# Fitting a helical minibinder to a nucleotidyltransferase-like protein

A methionine sits among acidic side chains on a surface helix of the target, a nucleotidyltransferase-like protein from Gammaproteobacteria. Beside it, a loop carrying a proline and a tyrosine leads into a strand.

Target sequence: MGHKHTKDLQMRQRLAQAAAQILAESGSRDFYAAKRKAALHLGAVDTRNMPSNAEIDQALREYQRLFRADAQPAALQNLRARALQAMEFFAPFRPKLVGSVLDGSADIHSPVVLHLFVPRLEDLDIFLMEHQIPYEQGERKVRFSAEQTLTLPVLRFYAEDTRIELVVFVQDGPLQPPLSPVDGRPMQRASLNRVRELVGPAA

Starting minibinder, 85 residues: SFTDEEYRRRFLELGKKINKKLFEMQKNGEGDPEEIKEYLSVLKEINDVLKSPDPSDYRKLFKILKATVSGELRELFVKVFGEEL

The two are predicted to dock like this:
Amino acid sequence: MGHKHTKDLQMRQRLAQAAAQILAESGSRDFYAAKRKAALHLGAVDTRNMPSNAEIDQALREYQRLFRADAQPAALQNLRARALQAMEFFAPFRPKLVGSVLDGSADIHSPVVLHLFVPRLEDLDIFLMEHQIPYEQGERKVRFSAEQTLTLPVLRFYAEDTRIELVVFVQDGPLQPPLSPVDGRPMQRASLNRVRELVGPAA
Amino acid sequence: SFTDEEYRRRFLELGKKINKKLFEMQKNGEGDPEEIKEYLSVLKEINDVLKSPDPSDYRKLFKILKATVSGELRELFVKVFGEEL
């Protein structure tokens, strides 16, 4: 028991650290893809020891502290300032900041992720085209409860060198915030005023 | 023949395809500057017609693009409007 238990704990920690490094280097929040890549890299084919998303997120924060400590706080503050600029631009669509830029785990590769609320998706399409902002459209599955998952449009573009992702909530969508993929609790969202407070007077 | 709403939907679709091409060019760090300028010009005309209160503007722009677009932009145009061509 002790010898086998110790090896299982060591493998779980190695998987969490490898997945966290993959997330850190890519700027992605795709925990599933990071877990798969970590498992393949470490040869962990039977993975009763697979770490939770919360464990990987904790390893990501530790990775940031150990290996990017001198650059990460500045990158986070810069991304928050960029998020504020984007939110002011998208103000007609009641933007909310979410994801790693809000929760503090972001680095220089992280996207700014905004939730926007529109009557119809085409209103946002026309807005971006009118301002000559090239973008691509994708989709994201977003959970609202154990029983409700919706596929939402995601528009992606670059503002200078910053990646911006717009998750689009159409008028008839759920009133409740979606669930966090990290811990399953209601996702934290920050209003424009709240992000102004995060950026502070130097913004 | 397309109705006013069918023209509108097709112009929106064409605009989105042009935007996707521009995004890919930006992401790859390539694209002929004159080609980019042409795509942006057509996109501006599409945006103008989508905001126009006069639906006859859809048919006017369709005729202009049918006569003037070439290369990859023509391929996008044909893909979107093929039934009316």

The binder's first helix runs from target Glu122, past Met129, to Pro134 and Tyr158. Its second helix meets target Met129, Glu130 and Gln132. Each design below is made from and compared with the best so far, called the working design. All structures and outcomes here are computed predictions, untested by experiment.

## Lys20Val

Lys20, on the binder's first helix, only grazes target Tyr135. With valine there, the design comes out behind in the prediction. Valine grazes the same tyrosine, but binder Lys16 loses its hydrogen bond to target Gln137. Valine's poor fit to helices may contribute, and lysine stays.

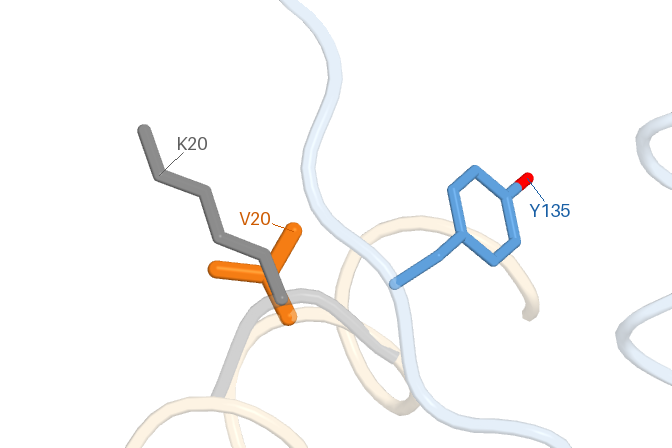
Lys20Val beside target Tyr135, with the old side chain in gray, the new one in orange and target residues in blue. These views use one predicted model apiece and draw its polar contacts as dashes; the text counts only contacts that most of the models share.

## Lys16Arg and Asn19Asp

On the first helix, Lys16 forms a salt bridge with target Asp125 and a hydrogen bond to Gln137, while Asn19 rests against target Met129, Pro134 and Tyr135. The double mutant falls behind and is dropped. It cannot be placed reliably on the target. An aspartate may be unwelcome near this acidic surface, but the two mutations cannot be judged separately.

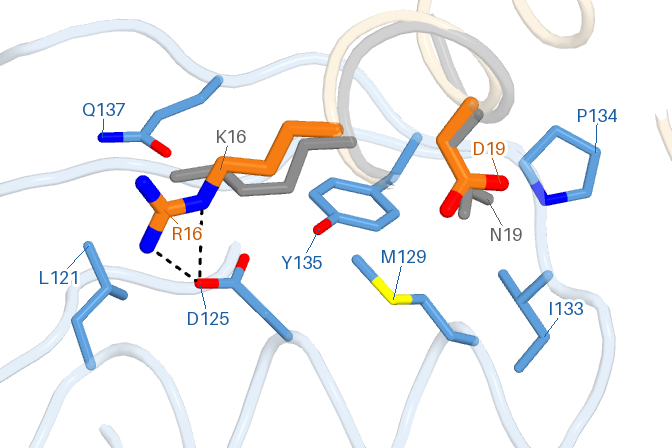
Lys16Arg and Asn19Asp, with target residues including Asp125, Met129, Tyr135 and Gln137.

## Lys51Asn

Lys51, on the second helix, lies against target Glu130 and forms a salt bridge with it. The asparagine design comes out about level, so lysine stays. Asn51 hydrogen-bonds to the same glutamate, which may make up for the lost charge pair.

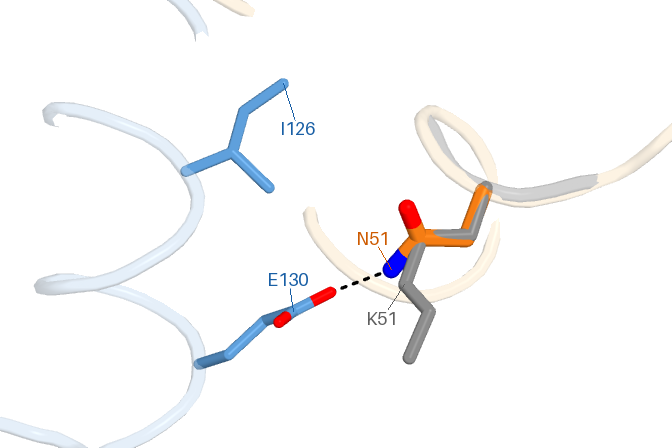
Lys51Asn near target Ile126 and Glu130.

## Gly15Tyr

Gly15, on the first helix, makes only glancing contact with target Met129. Tyrosine puts the design far behind, and glycine is retained. No dependable binding arrangement emerges. A plausible explanation is that the helix passes too close to the target here to admit a ring.

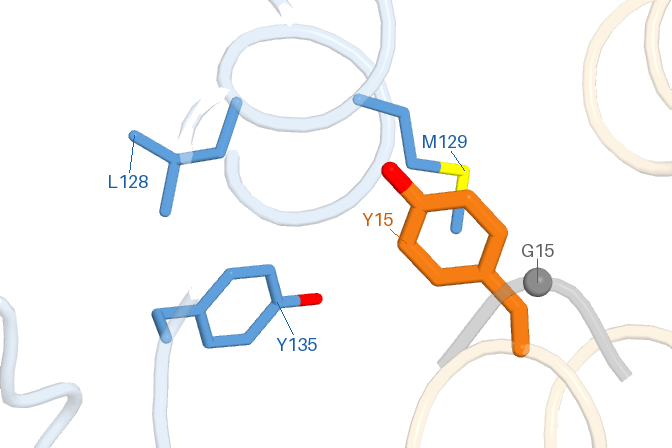
Gly15Tyr with target Leu128, Met129 and Tyr135.

## Tyr39Lys and Leu43Ser

Both positions lie on the second helix, where Tyr39 has no lasting contact with the target and Leu43 leans on target Met129. The pair comes out ahead in the prediction and enters the working design.

Lys39 also stays clear of the target, and Ser43 just brushes Met129. Binder Lys27 gains contact with target Tyr158, while binder Asn19 and Lys51 lose their packing against Met129 and Glu130, respectively. A smaller residue at 43 may let the helices settle differently, though either mutation could be responsible.

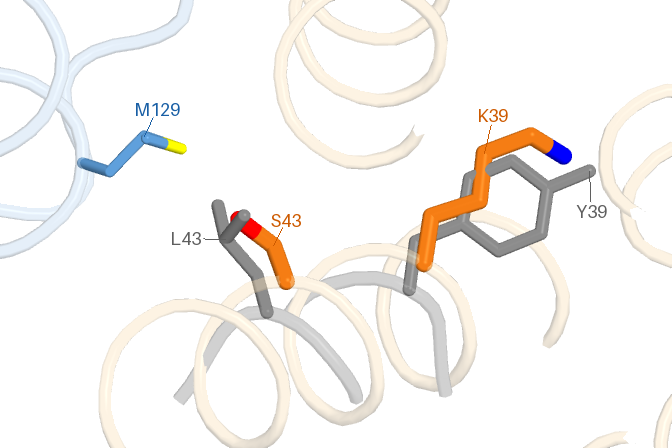
Leu43Ser and Tyr39Lys, with target Met129.

## Asp32Thr

Asp32 lies in the loop between these binder helices and makes no sustained target contact. The threonine design moves ahead, and the mutation is carried forward. Thr32 does not engage the target either, so the contacts leave this gain unexplained.

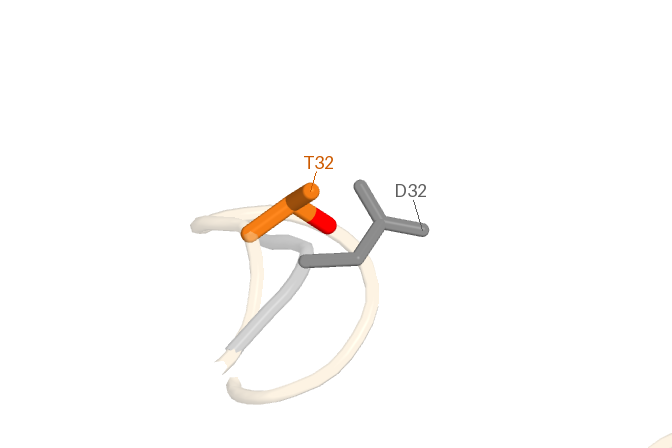
Asp32Thr, with no target residue near enough to be drawn.

## Leu12Val

Leu12, on the first helix, sits against target Glu122. Shortening it to valine leaves the design far behind, so leucine stays. Val12 still reaches Glu122, but binder Lys51 loses contact with target Ile126. Leucine's longer reach and greater ease in a helix probably help seat this end of the binder.

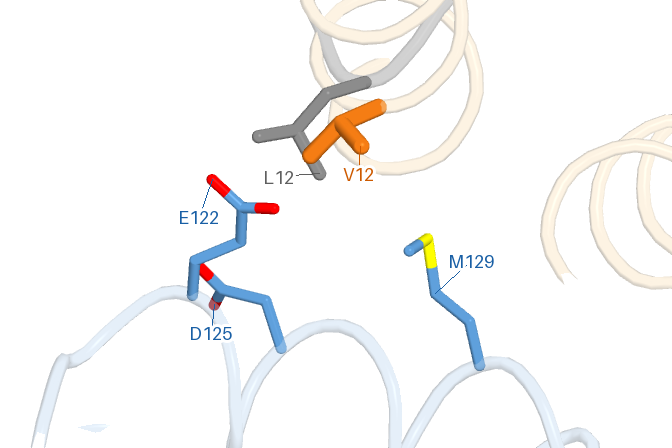
Leu12Val facing target Glu122, Asp125 and Met129.

## Leu50Phe

Leu50, on the second helix, lightly touches target Met129. With phenylalanine, the design comes out far behind in the prediction and is set aside.

The ring lies against target Ile126, and binder Lys51 regains packing with Glu130. However, binder Lys20 loses a backbone hydrogen bond to target Tyr135, and binder Lys27 and Asn47 lose contact with Tyr158 and Met129, respectively. The larger side chain seems to gain a local contact at the expense of the wider fit.

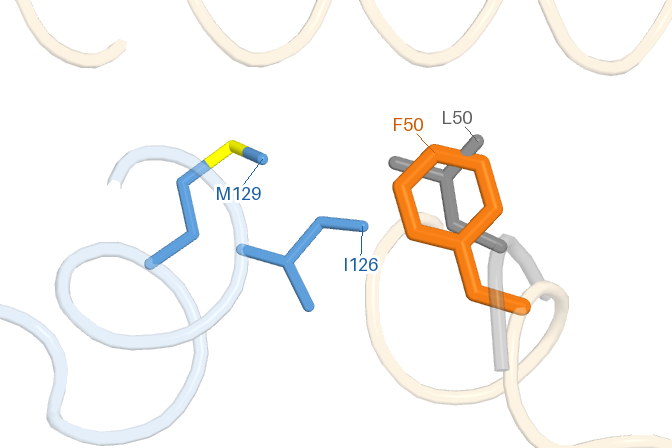
Leu50Phe beside target Ile126 and Met129.

## Lys20Arg and Leu50Phe

In the working design, the backbone of Lys20 hydrogen-bonds to that of target Tyr135, and Leu50 skims target Met129. Mutating both puts the design far behind, and neither change is kept.

Arg20 rests on target Glu136 without the backbone bond, and Phe50 again meets Ile126. Binder Lys27 and Lys51 part from target Tyr158 and Ile126, respectively. Since Leu50Phe alone causes a large setback, this shows only that arginine does not rescue it.

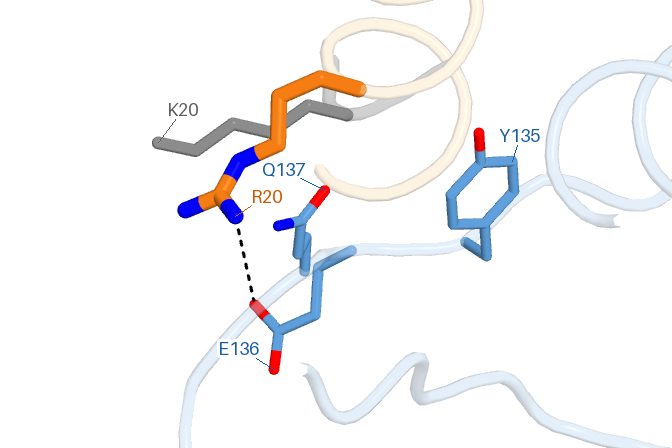
Lys20Arg with target Tyr135, Glu136 and Gln137.

## Phe23Ala and Gln26Glu

Phe23, on the first helix, spreads across target Pro134, Tyr135, Glu136, Phe157 and Tyr158. Its neighbor Gln26 just reaches Pro134 and Tyr158. The double mutant lands far behind and is discarded. Its position on the target is uncertain. Losing the broad aromatic contact is the likeliest cause, although the added negative charge may contribute.

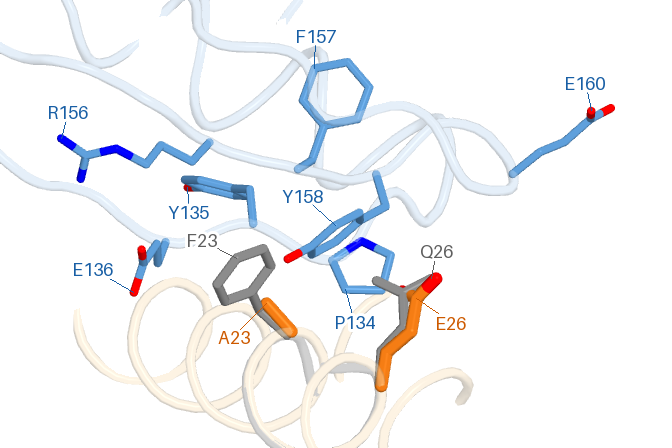
Phe23Ala and Gln26Glu laid onto the earlier design's pose, with target residues including Pro134, Tyr135, Phe157 and Tyr158.

## Lys20Tyr

Here Lys20, with its backbone bond to target Tyr135, is changed alone. The design comes out behind, and lysine remains. Tyr20 lies against target Glu136 and binder Leu40 gains contact with Gln132, but the backbone bond is lost, as is binder Lys27's contact with Tyr158. A side chain can affect a backbone interaction, presumably by shifting how the helix sits.

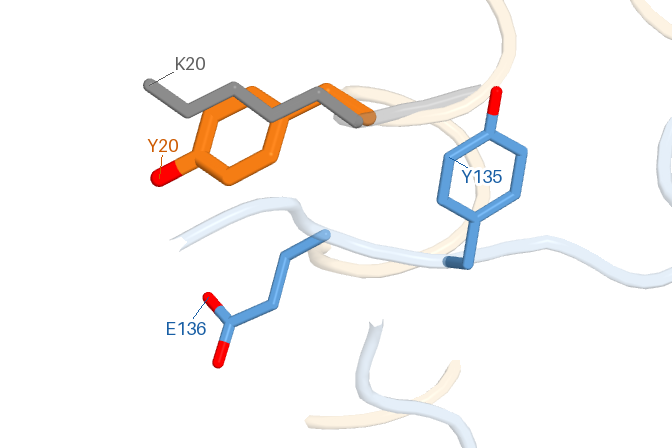
Lys20Tyr next to target Tyr135 and Glu136.

## Leu12Arg

This mutation puts a positive charge where binder Leu12 meets target Glu122. The design falls far behind in the prediction and is not kept. The model finds no reliable placement for it. Together with the valine result, this suggests that the position needs leucine's nonpolar shape, despite its acidic surroundings.

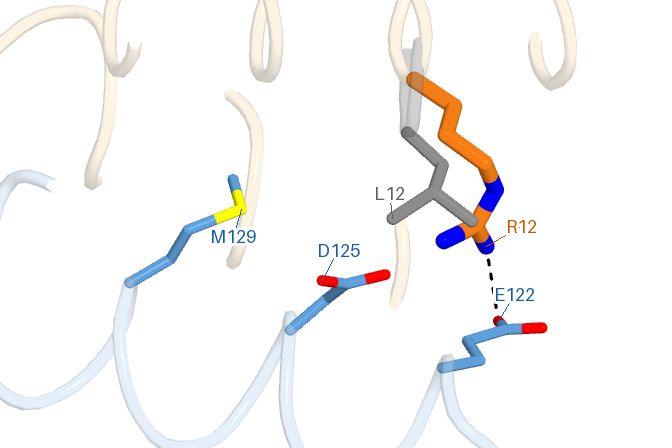
Leu12Arg facing target Glu122, Asp125 and Met129.

## Asn47Ala

Asn47, on the second helix, rests against target Met129 and Glu130. The alanine variant comes out ahead and becomes the working design.

Ala47 keeps both contacts. Binder Leu40 now lies against target Gln132 and Pro134, with a backbone hydrogen bond to Gln132. Binder Lys16 gives up its salt bridge to Asp125, and Lys27 its contact with Tyr158. Small and favorable to helices, alanine may let the second helix fit more snugly, outweighing those losses.

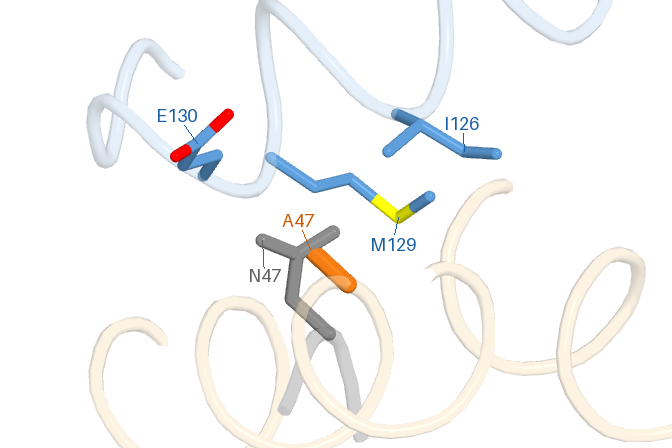
Asn47Ala with target Ile126, Met129 and Glu130.

## Gly15Phe and Leu50Tyr

Binder Gly15 scarcely reaches target Met129, while Leu50 now rests on target Ile126. With rings at both positions, the design comes out far behind and is dropped.

Phe15 meets target Met129 and Tyr135, and Tyr50 stays on Ile126. Binder Lys16 recovers its salt bridge, Asn19 bonds to the Tyr135 backbone, and Ile46 reaches Met129. Yet binder Leu12 and Lys16 lose packing against Asp125, and Lys20 loses its backbone bond. As with the earlier rings at these positions, bulk may displace the helices, though neither mutation is isolated here.

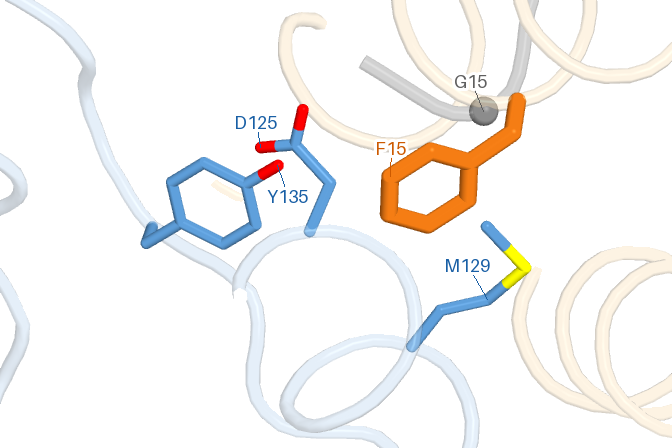
Gly15Phe among target Asp125, Met129 and Tyr135.

## Gln26Leu

Gln26, late in the first helix, now lies against target Tyr158. The leucine design is roughly even in the prediction, so glutamine stays. Leu26 contacts target Pro134 instead, apparently an exchange of similar value.

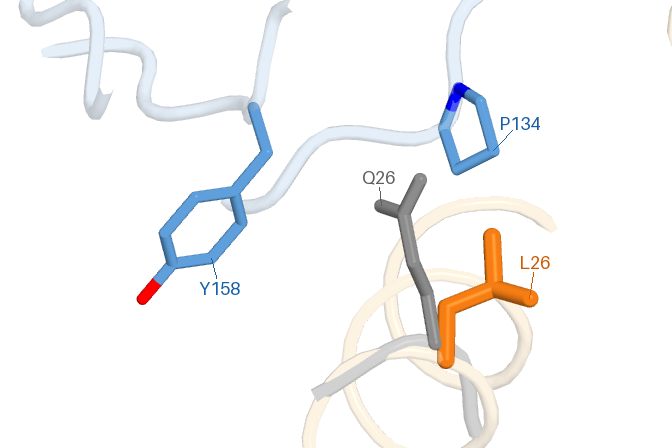
Gln26Leu near target Pro134 and Tyr158.

## The resulting design

The best design combines Asp32Thr, Tyr39Lys, Leu43Ser and Asn47Ala. It comes out far ahead of the start in the prediction, with a confidently modelled interface.

Final sequence: SFTDEEYRRRFLELGKKINKKLFEMQKNGEGTPEEIKEKLSVSKEIADVLKSPDPSDYRKLFKILKATVSGELRELFVKVFGEEL

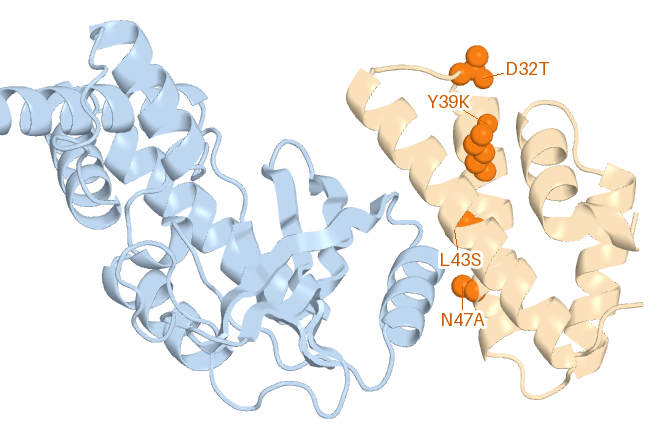
The whole final complex, with the target in pale blue, the binder in pale orange and side chains that differ from the start as orange spheres.

## What this target wants from a binder

On the binder's first helix, the predictions favor leucine at 12 against target Glu122 and Asp125, glycine at 15, and lysine at 20, whose backbone bonds to target Tyr135. Aromatic Phe23 covers the patch around target Pro134 and Tyr158, while Lys16 and Asn19 meet Asp125 and Tyr135, although these three were changed only in pairs. Binder Arg8, never varied, pairs with target Glu122.

On the second helix, they favor small residues facing target Met129: alanine at 47 and, in combination with Lys39, serine at 43. Leucines at 40 and 50 provide flanking contacts. Position 51 accepts lysine or asparagine opposite target Glu130. Elsewhere, 26 accepts glutamine or leucine, and threonine is preferred to aspartate at 32.

The predictions discourage rings at 15 or 50, valine or arginine at 12, valine or tyrosine at 20, and probably removal of the ring at 23. Overall, they appear to favor a good fit of both helices over extra contacts made by bulkier side chains.